# Antibody Fv designs against a carrier domain-containing protein from Bacillota

Target sequence: MQEIKEIKNEIRSYMKENFLFGYKDDELLDDTSFLEIGVLDSTGIMELVAFLEREFKISVLDEEIIQENLDSIDLISDYLLKKLA

Starting Fv, with heavy chain (HC) and light chain (LC) each numbered sequentially: VH: QVQLQESGPGLVKPSETLSLTCAVSGYSISSGYVWGWIRQPPGKGLEWIGSILLGSFFVYNPSLKSRVTISVDTSKNQFSLKLSSVTAADTAVYYCAGATGPTETFDNWGQGTLVTVSS VL: QSVLTQPPSVSAAPGQKVTISCSGSSSNIGSYGVSWYQQLPGTAPKLLIYDNNKRPSGIPDRFSGSKSGTSATLGITGLQTGDEADYYCGTKATSNTNVFGGGTKLEIK

In silico complex, binder last:
């Protein structure tokens, strides 16, 4: 069972490596909206979903690809905890 | 063929809420990459209002964000615009538009509907 | 005031060519693909070019696009009277927004 802190660190690392060119570690808060800061578009959302499926060994259903599940580190981690439970 | 059609009142009083609906036919809203609202004041240029990405992610023009709500009704295959606290500056032709491929560019447009804000 | 700058108008004779410029910044054209739209009088905009230089199906190759740095250019060759329209550039900007140029009126004389 993964700890929520460990999950958040994995998500944060992925976002920084793939979407956050030039951001410092302390500029991405756990509740920062990815859409509002412009780091995700439709292609980026689908790449994020693929990462979650691969990294956490889950299947993300089409109806689960929604802003309420994916728009921040906090939202993704909450989604993953439910999915992995 | 994807078709988009705007509907709603053509006249709105100042301070009230402008409300429009875009009906999408020939294509599922849930399968589209981007659905958006763009407006054009008479004799002026295009202004993007906001979009829905992948049917469920909402992005808005920062200059309008405090007054704009975009929503989707997948059961009716429609998406909607509400713009609150309107003034004469909100008089414009309002277009709905969409991107059915991954380009996120507006390759399908409605014919537009004029909304006049007047007392 | 438009985020992207276009000349207000251009003109040319039938059969000639024109270019329409679109000037932006590193936060929009410099970072994202540029699209171009044609708006014939009294009609909705129509996509002509996406991703800087790609044409949708049905758009003839006399319409072309290019991008260099923070500027983009729409080229139209073999001008026809039916090309008389307003032309808008568009792109994304940082913060996941869409921006348009102010439009260029093409007159065929």
């Amino acid at each position: 069972m993964q700890e929520i802190k460990e999950i958040k660190n994995e998500i944060r690392s992925y976002m920084k490596e793939n979407f956050l060119f030039g951001y410092k570690d302390d500029e991405l808060l756990d509740d920062t909206s990815f859409l509002e800061i412009g780091v995700l578009d439709s292609t980026g959302i689908m790449e994020l979903v693929a990462f979650l499926e691969r990294e956490f060994k889950i299947s993300v259903l089409d109806e689960e690809i929604i802003q309420e599940n994916l728009d921040s580190i906090d939202l993704i981690s909450d989604y993953l905890l439910k999915k992995l439970a | 063929q994807v078709q988009l059609q705007e509907s709603g009142p053509g006249l709105v009083k100042p301070s009230e809420t402008l409300s429009l609906t875009c009906a999408v036919s020939g294509y599922s809203i849930s399968s589209g990459y981007v659905w958006g609202w763009i407006r054009q004041p008479p004799g002026k240029g295009l202004e993007w209002i906001g979009s829905i990405l992948l049917g469920s992610f909402f992005v808005y023009n920062p200059s309008l964000k405090s007054r704009v709500t975009i929503s989707v009704d997948t059961s009716k295959n429609q998406f909607s615009l509400k713009l609150s606290s309107v003034t004469a500056a909100d008089t414009a032709v309002y277009y709905c538009a969409g991107a059915t491929g991954p380009t996120e560019t507006f390759d399908n447009w409605g014919q537009g509907t004029l909304v006049t804000v007047s007392s | 005031q438009s985020v992207l700058t276009q000349p207000p108008s251009v003109s040319a004779a039938p059969g000639q060519k024109v270019t329409i410029s679109c000037s932006g910044s590193s936060s929009n054209i410099g970072s994202y693909g540029v699209s171009w739209y044609q708006q014939l009088p009294g009609t909705a905009p129509k996509l002509l070019i996406y991703d800087n230089n790609k044409r949708p199906s049905g758009i003839p190759d006399r319409f072309s696009g290019s991008k260099s740095g923070t500027s983009a250019t729409l080229g139209i060759t073999g001008l026809q009277t039916g090309d008389e329209a307003d032309y808008y550039c568009g792109t994304k900007a940082t913060s996941n927004t869409n921006v348009f140029g102010g439009g260029t009126k093409l007159e065929i004389k």

None of these antibodies has been made or assayed, and all structures and binding effects are computed predictions.

## Design 1: HC F58D + LC S95D

HC F58, in CDR-H2, hydrogen-bonds through its backbone to target Q67, while LC S95, in CDR-L3, only grazes target L35 through G38. Replacing both with aspartate is predicted to be damaging. HC D58 keeps the bond and HC S56 gains one to the Q67 backbone, but LC D95 makes no lasting contact. Added negative charge may be unwelcome near target E36. The starting Fv remains the baseline.

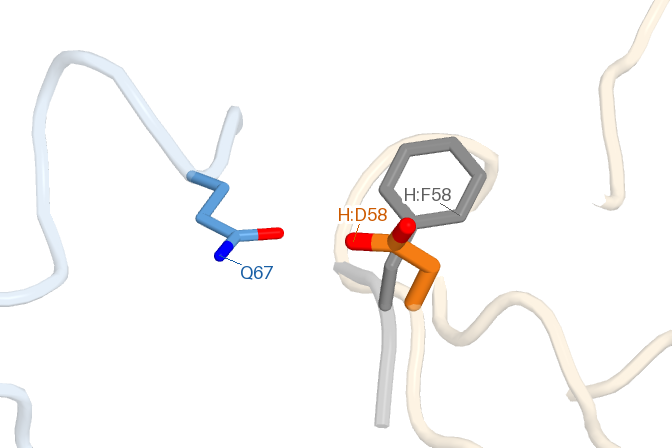
HC F58D beside target Q67, with the old side chain in gray, the new one in orange and the target in blue. The close-ups each come from a single predicted structure, whose polar contacts are dashed; the discussion ignores those that don't recur across predictions.

## Design 2: HC F57T + HC P102N

HC F57 rests against target L35, I45, I65, I66, Q67 and L70, and HC P102, in CDR-H3, brushes S42. The pair is predicted to be severely damaging and is discarded. The complex can no longer be modelled reliably. Threonine is probably too small and polar to cover this largely hydrophobic patch, although losing the rigid proline may also contribute.

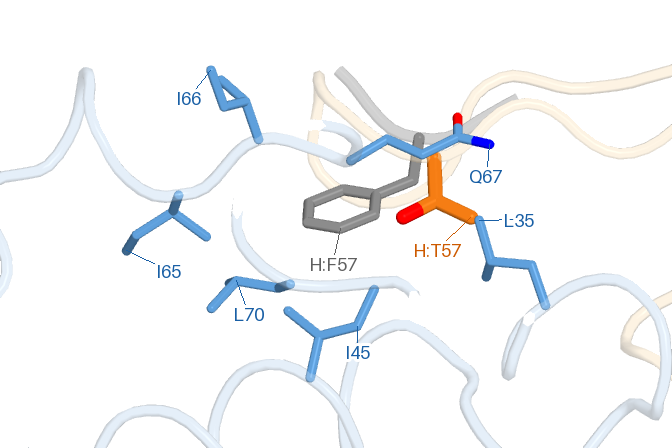
HC F57T, overlaid on the earlier pose, with target L35, I45, I65, I66, Q67 and L70.

## Design 3: HC S56G + HC F106L

HC S56 lies against target I66, whereas HC F106 has no consistent target contact. These replacements are predicted to be advantageous and become the baseline. HC G56 forms a backbone-to-backbone hydrogen bond with target Q67, HC L106 stays off the interface, and LC N96 loses its packing against G38. Glycine may let CDR-H2 bend toward the target main chain, but its effect is not isolated.

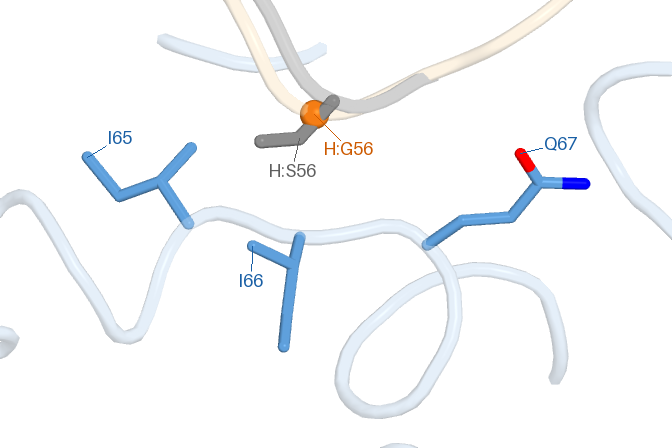
HC S56G near target I65, I66 and Q67.

## Design 4: HC D107E + LC N98D

Neither HC D107 nor LC N98 regularly touches the target. The combination is predicted to be advantageous, and both replacements join the baseline. The new side chains also make no contact. Elsewhere, HC L53 packs against target D41 and I45, and HC E104 trades a hydrogen bond to S42 for one to the T43 backbone. An indirect adjustment of the loops is plausible, though the contacts do not establish a cause.

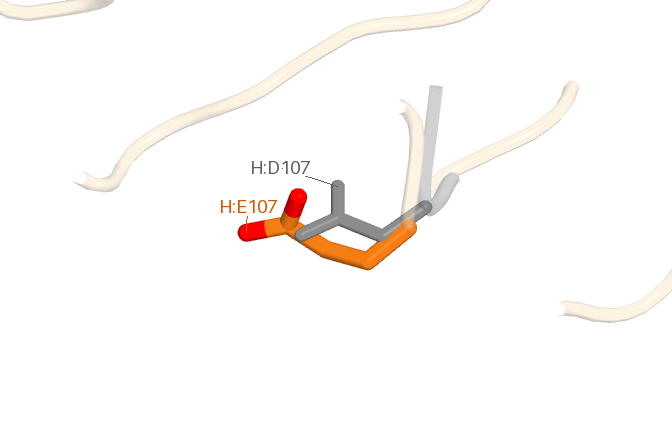
HC D107E, with no target residue close enough to be drawn.

## Design 5: HC F58W + LC S95D

HC F58 makes its backbone bond to target Q67. In the current baseline, LC S95 hydrogen-bonds to the G38 backbone and lies against V39 and L40. Prediction marks this pair as severely damaging, so it is dropped. HC W58 keeps the bond, but LC D95 only skims the target, HC Y33 loses S42 and HC L53 loses I45. Aspartate likely suits neither the nonpolar side chains nor the nearby acidic E36, though tryptophan may add its own cost.

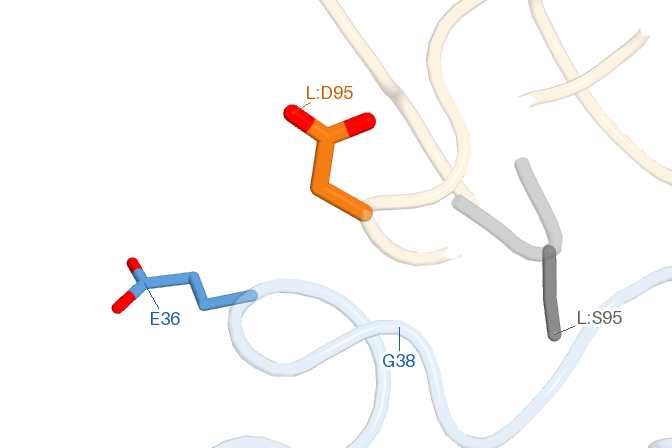
LC S95D near target E36 and G38, with the old binder overlaid on the new pose.

## Design 6: LC T94M + LC N96F

LC T94 touches target G38. LC N96 contacts G38 and L40 and hydrogen-bonds to the backbones of L35 and L40. The predicted effect is severely damaging, and the baseline stands. Both new residues make only glancing contact, and HC Y33 and HC L53 lose packing. Phenylalanine cannot reproduce the amide's hydrogen bonds, and the extra bulk may hold CDR-L3 away from the target loop.

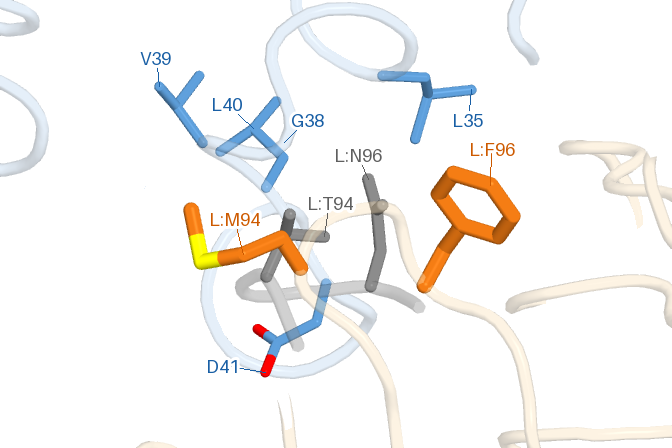
LC N96F and LC T94M beside target L35 and G38 through D41.

## Design 7: HC F57L + HC P102L

HC F57 covers the hydrophobic patch around target L35, I45 and I65, and HC P102 now has a backbone hydrogen bond to T43. Leucine at both positions is predicted to be severely damaging and is not retained. No dependable binding mode emerges. Hydrophobicity alone may be unable to replace the broad aromatic ring, or CDR-H3 may need its proline to hold its shape.

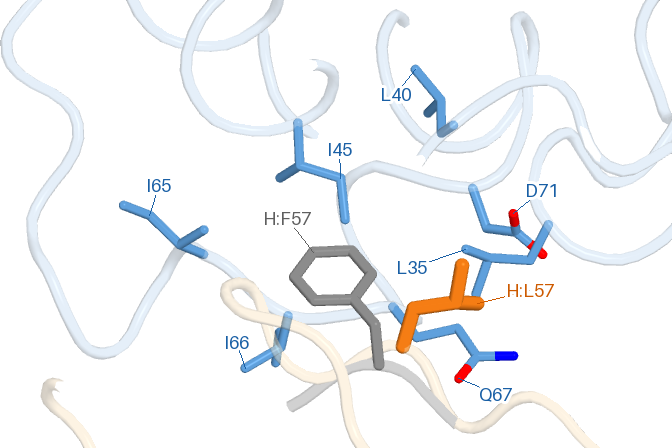
HC F57L, overlaid on the earlier pose, among target residues including L35, I45, I65, I66 and Q67.

## Design 8: HC L54V + LC T94I

HC L54 sits against target S42, I45 and M46, and LC T94 against G38. Together the replacements are predicted to be severely damaging, leaving the baseline unchanged. HC V54 gains a backbone bond to S42 but no longer reaches I45. LC I94 is only loosely in contact, and its neighbors LC S95 and LC N96 lose bonds to the G38 and L35 backbones. Valine appears too short, while isoleucine may unsettle CDR-L3.

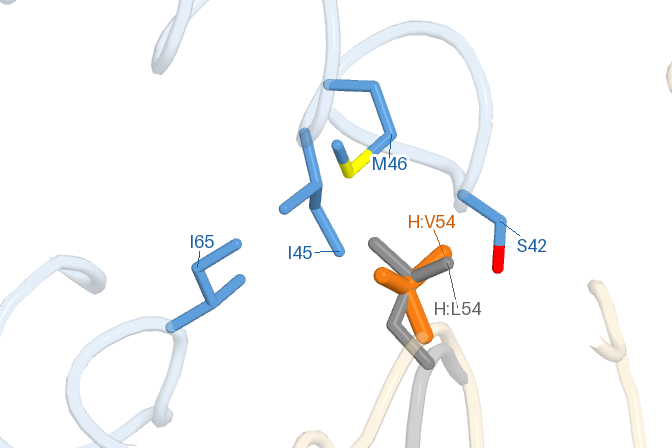
HC L54V with target S42, I45, M46 and I65.

## Design 9: HC L53T + HC P102W

HC L53 contacts target D41 and I45, while the HC P102 backbone bonds to T43. This design is predicted to be severely damaging and is set aside. Its position on the target becomes uncertain. Threonine offers I45 less nonpolar surface, and tryptophan may distort CDR-H3. Because HC F57 is intact here, proline loss could also have mattered in designs 2 and 7.

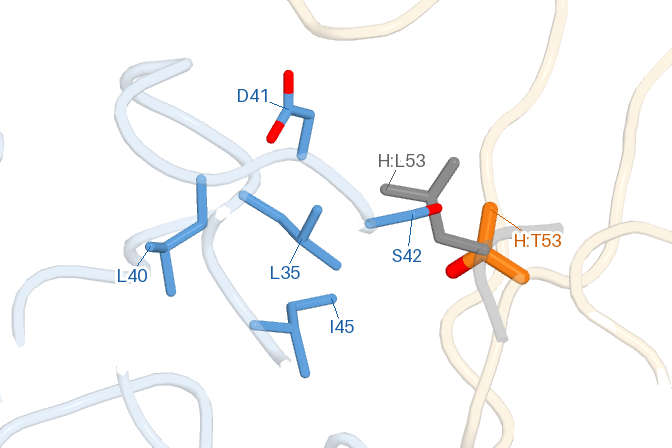
HC L53T with target L35, L40, D41, S42 and I45.

## Design 10: HC Y33F + LC T94H

HC Y33, in CDR-H1, lies against target S42 and makes a backbone hydrogen bond to it, and LC T94 touches G38. The predicted result is severely damaging, and neither replacement is kept. HC F33 retains only a faint S42 contact, and LC H94 leaves the interface. HC E104 regains a bond to S42 but loses D41 packing and its T43 backbone bond, while LC S95 loses its main-chain pairing with G38. Histidine, like methionine and isoleucine, may be too large at LC 94.

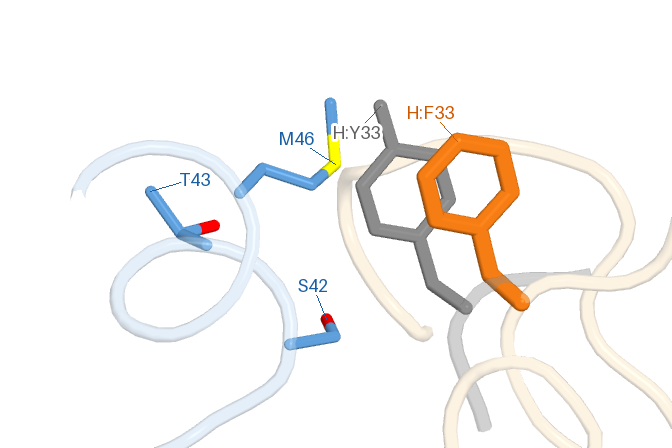
HC Y33F near target S42, T43 and M46.

## Design 11: HC L54Y + HC E104R

HC L54 contacts target S42, I45 and M46. HC E104 hydrogen-bonds to S42 and T43 while lying against the like-charged D41. The two replacements are predicted to be severely damaging and are rejected. HC Y54 keeps the leucine's contacts and adds I65 and a bond to the S42 backbone, but HC R104 disengages and CDR-L3 loses contacts with G38. The glutamate's hydrogen bonds probably outweigh its repulsion, since a carboxylate suits the backbone amides near a helix start and arginine does not. Tyrosine may also displace the binder.

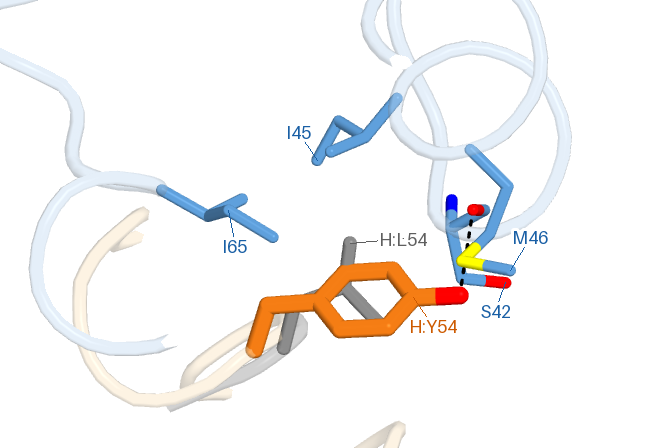
HC L54Y with target S42, I45, M46 and I65.

## Design 12: HC F57V + HC F58Y

HC F57 occupies the hydrophobic patch, and the adjacent HC F58 bonds to target Q67 through its backbone. This pair is predicted to be severely damaging, so the baseline holds. The modelled complex has no trustworthy arrangement. With HC P102 preserved and only a hydroxyl added at HC 58, loss of the HC F57 ring is the likeliest cause.

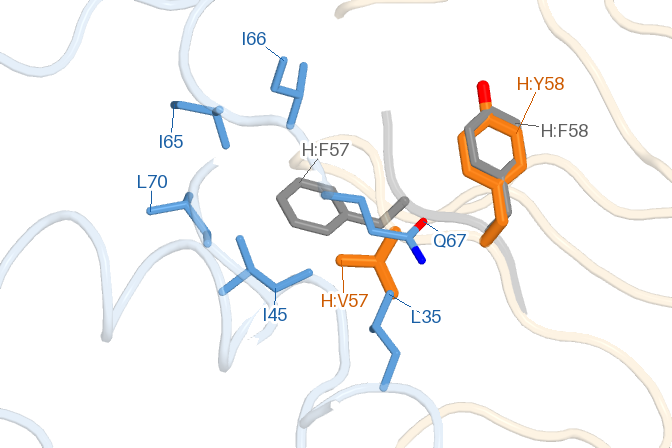
HC F57V and HC F58Y, overlaid on the earlier pose, with target L35, I45, I65, I66, Q67 and L70.

## Design 13: HC G55V + LC S95A

HC G55 has no persistent target contact. LC S95 bonds to the target G38 backbone through both its main chain and its hydroxyl, and touches V39 and L40. The replacements are predicted to be advantageous and form the new baseline. HC V55 stays out of contact, and LC A95 keeps the main-chain bond and the packing. HC E104 exchanges its T43 backbone bond for one to S42. The serine hydroxyl thus seems dispensable, and alanine may better suit V39 and L40, although valine could help by shaping CDR-H2.

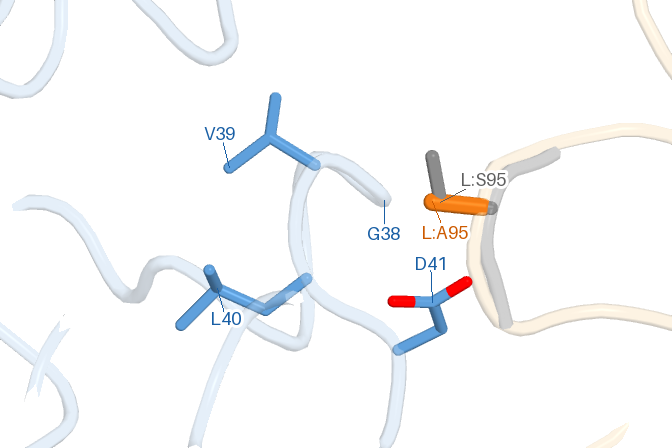
LC S95A against target G38, V39, L40 and D41.

## Design 14: HC Y33F + LC N96T

HC Y33 engages target S42, and LC N96 touches G38 and bonds to the L35 and L40 backbones. This combination is predicted to be damaging and is not carried forward. HC F33 again only brushes S42, and HC E104 loses its D41 packing. LC T96 contacts L35 and G38 but makes neither hydrogen bond. Threonine probably lacks the reach and geometry of the amide, though the two replacements' effects cannot be separated.

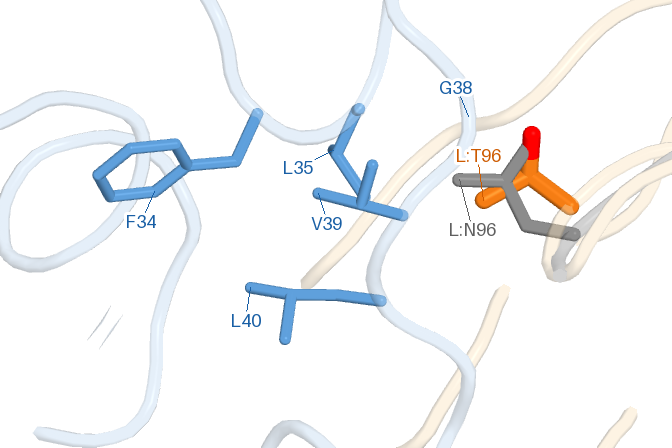
LC N96T with target F34, L35, G38, V39 and L40.

## Design 15: HC G56R + HC F57K

HC G56 pairs with the target Q67 main chain, next to HC F57 on the hydrophobic patch. Basic residues here are predicted to be severely damaging, and the baseline is kept. No credible docking is obtained. Lysine would put a charge among nonpolar side chains, and arginine may prevent the close backbone approach that glycine allows.

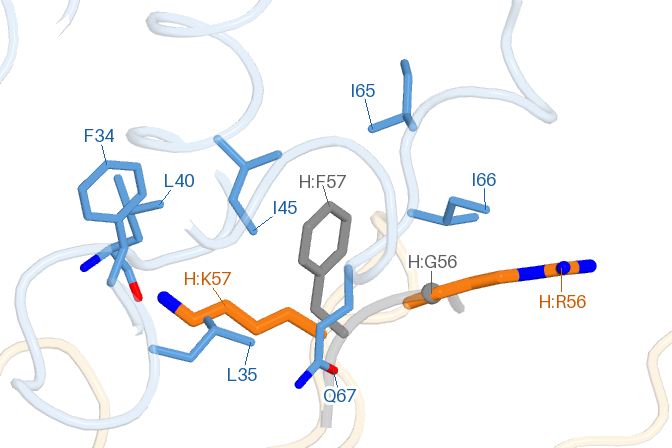
HC F57K and HC G56R, overlaid on the earlier pose, near target residues including L35, I45, I65, I66 and Q67.

## Final design and target preferences

Design 13 is the best overall, carrying HC G55V + HC S56G + HC F106L + HC D107E + LC S95A + LC N98D. Its interface is modelled with confidence, and it is predicted to be strongly advantageous relative to the start.

Final sequence: VH: QVQLQESGPGLVKPSETLSLTCAVSGYSISSGYVWGWIRQPPGKGLEWIGSILLVGFFVYNPSLKSRVTISVDTSKNQFSLKLSSVTAADTAVYYCAGATGPTETLENWGQGTLVTVSS VL: QSVLTQPPSVSAAPGQKVTISCSGSSSNIGSYGVSWYQQLPGTAPKLLIYDNNKRPSGIPDRFSGSKSGTSATLGITGLQTGDEADYYCGTKATANTDVFGGGTKLEIK

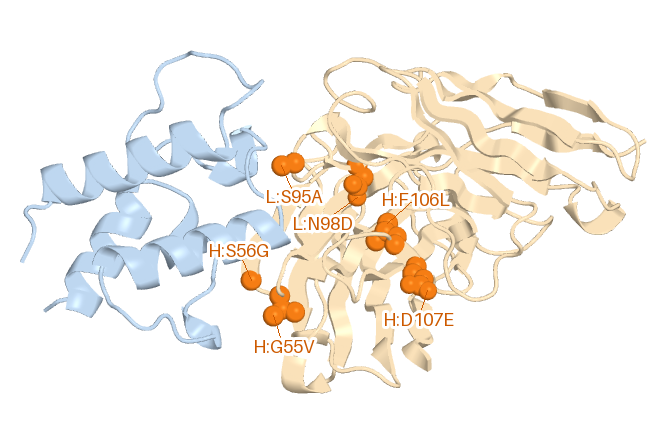
The final complex, with the target in pale blue, the binder in pale orange and side chains that differ from the start as orange spheres.

Every replacement was made as part of a pair, so preferences at single positions are inferred. The predictions favor phenylalanine at HC 57 over the patch of target L35, I45, I65, I66 and L70, supported by HC L53, HC L54 and HC V59. Glycine at HC 56 and the HC 58 backbone supply hydrogen bonds to Q67.

Around target S42, the favored residues are HC Y33 and HC E104, with proline at HC 102. The target loop from G38 to L40 is best matched by compact side chains, LC T94 and LC A95, and by the backbone-binding amide of LC N96. HC K65 and LC K92 form salt bridges with target E36 and D41, respectively, although neither was varied.

The predictions disfavor smaller or charged side chains at HC 57, shortening HC L53 or HC L54, replacing HC P102 or HC Y33, and reversing the charge of HC E104. In CDR-L3, they argue against bulk at LC 94, aspartate at LC 95 and loss of the asparagine at LC 96.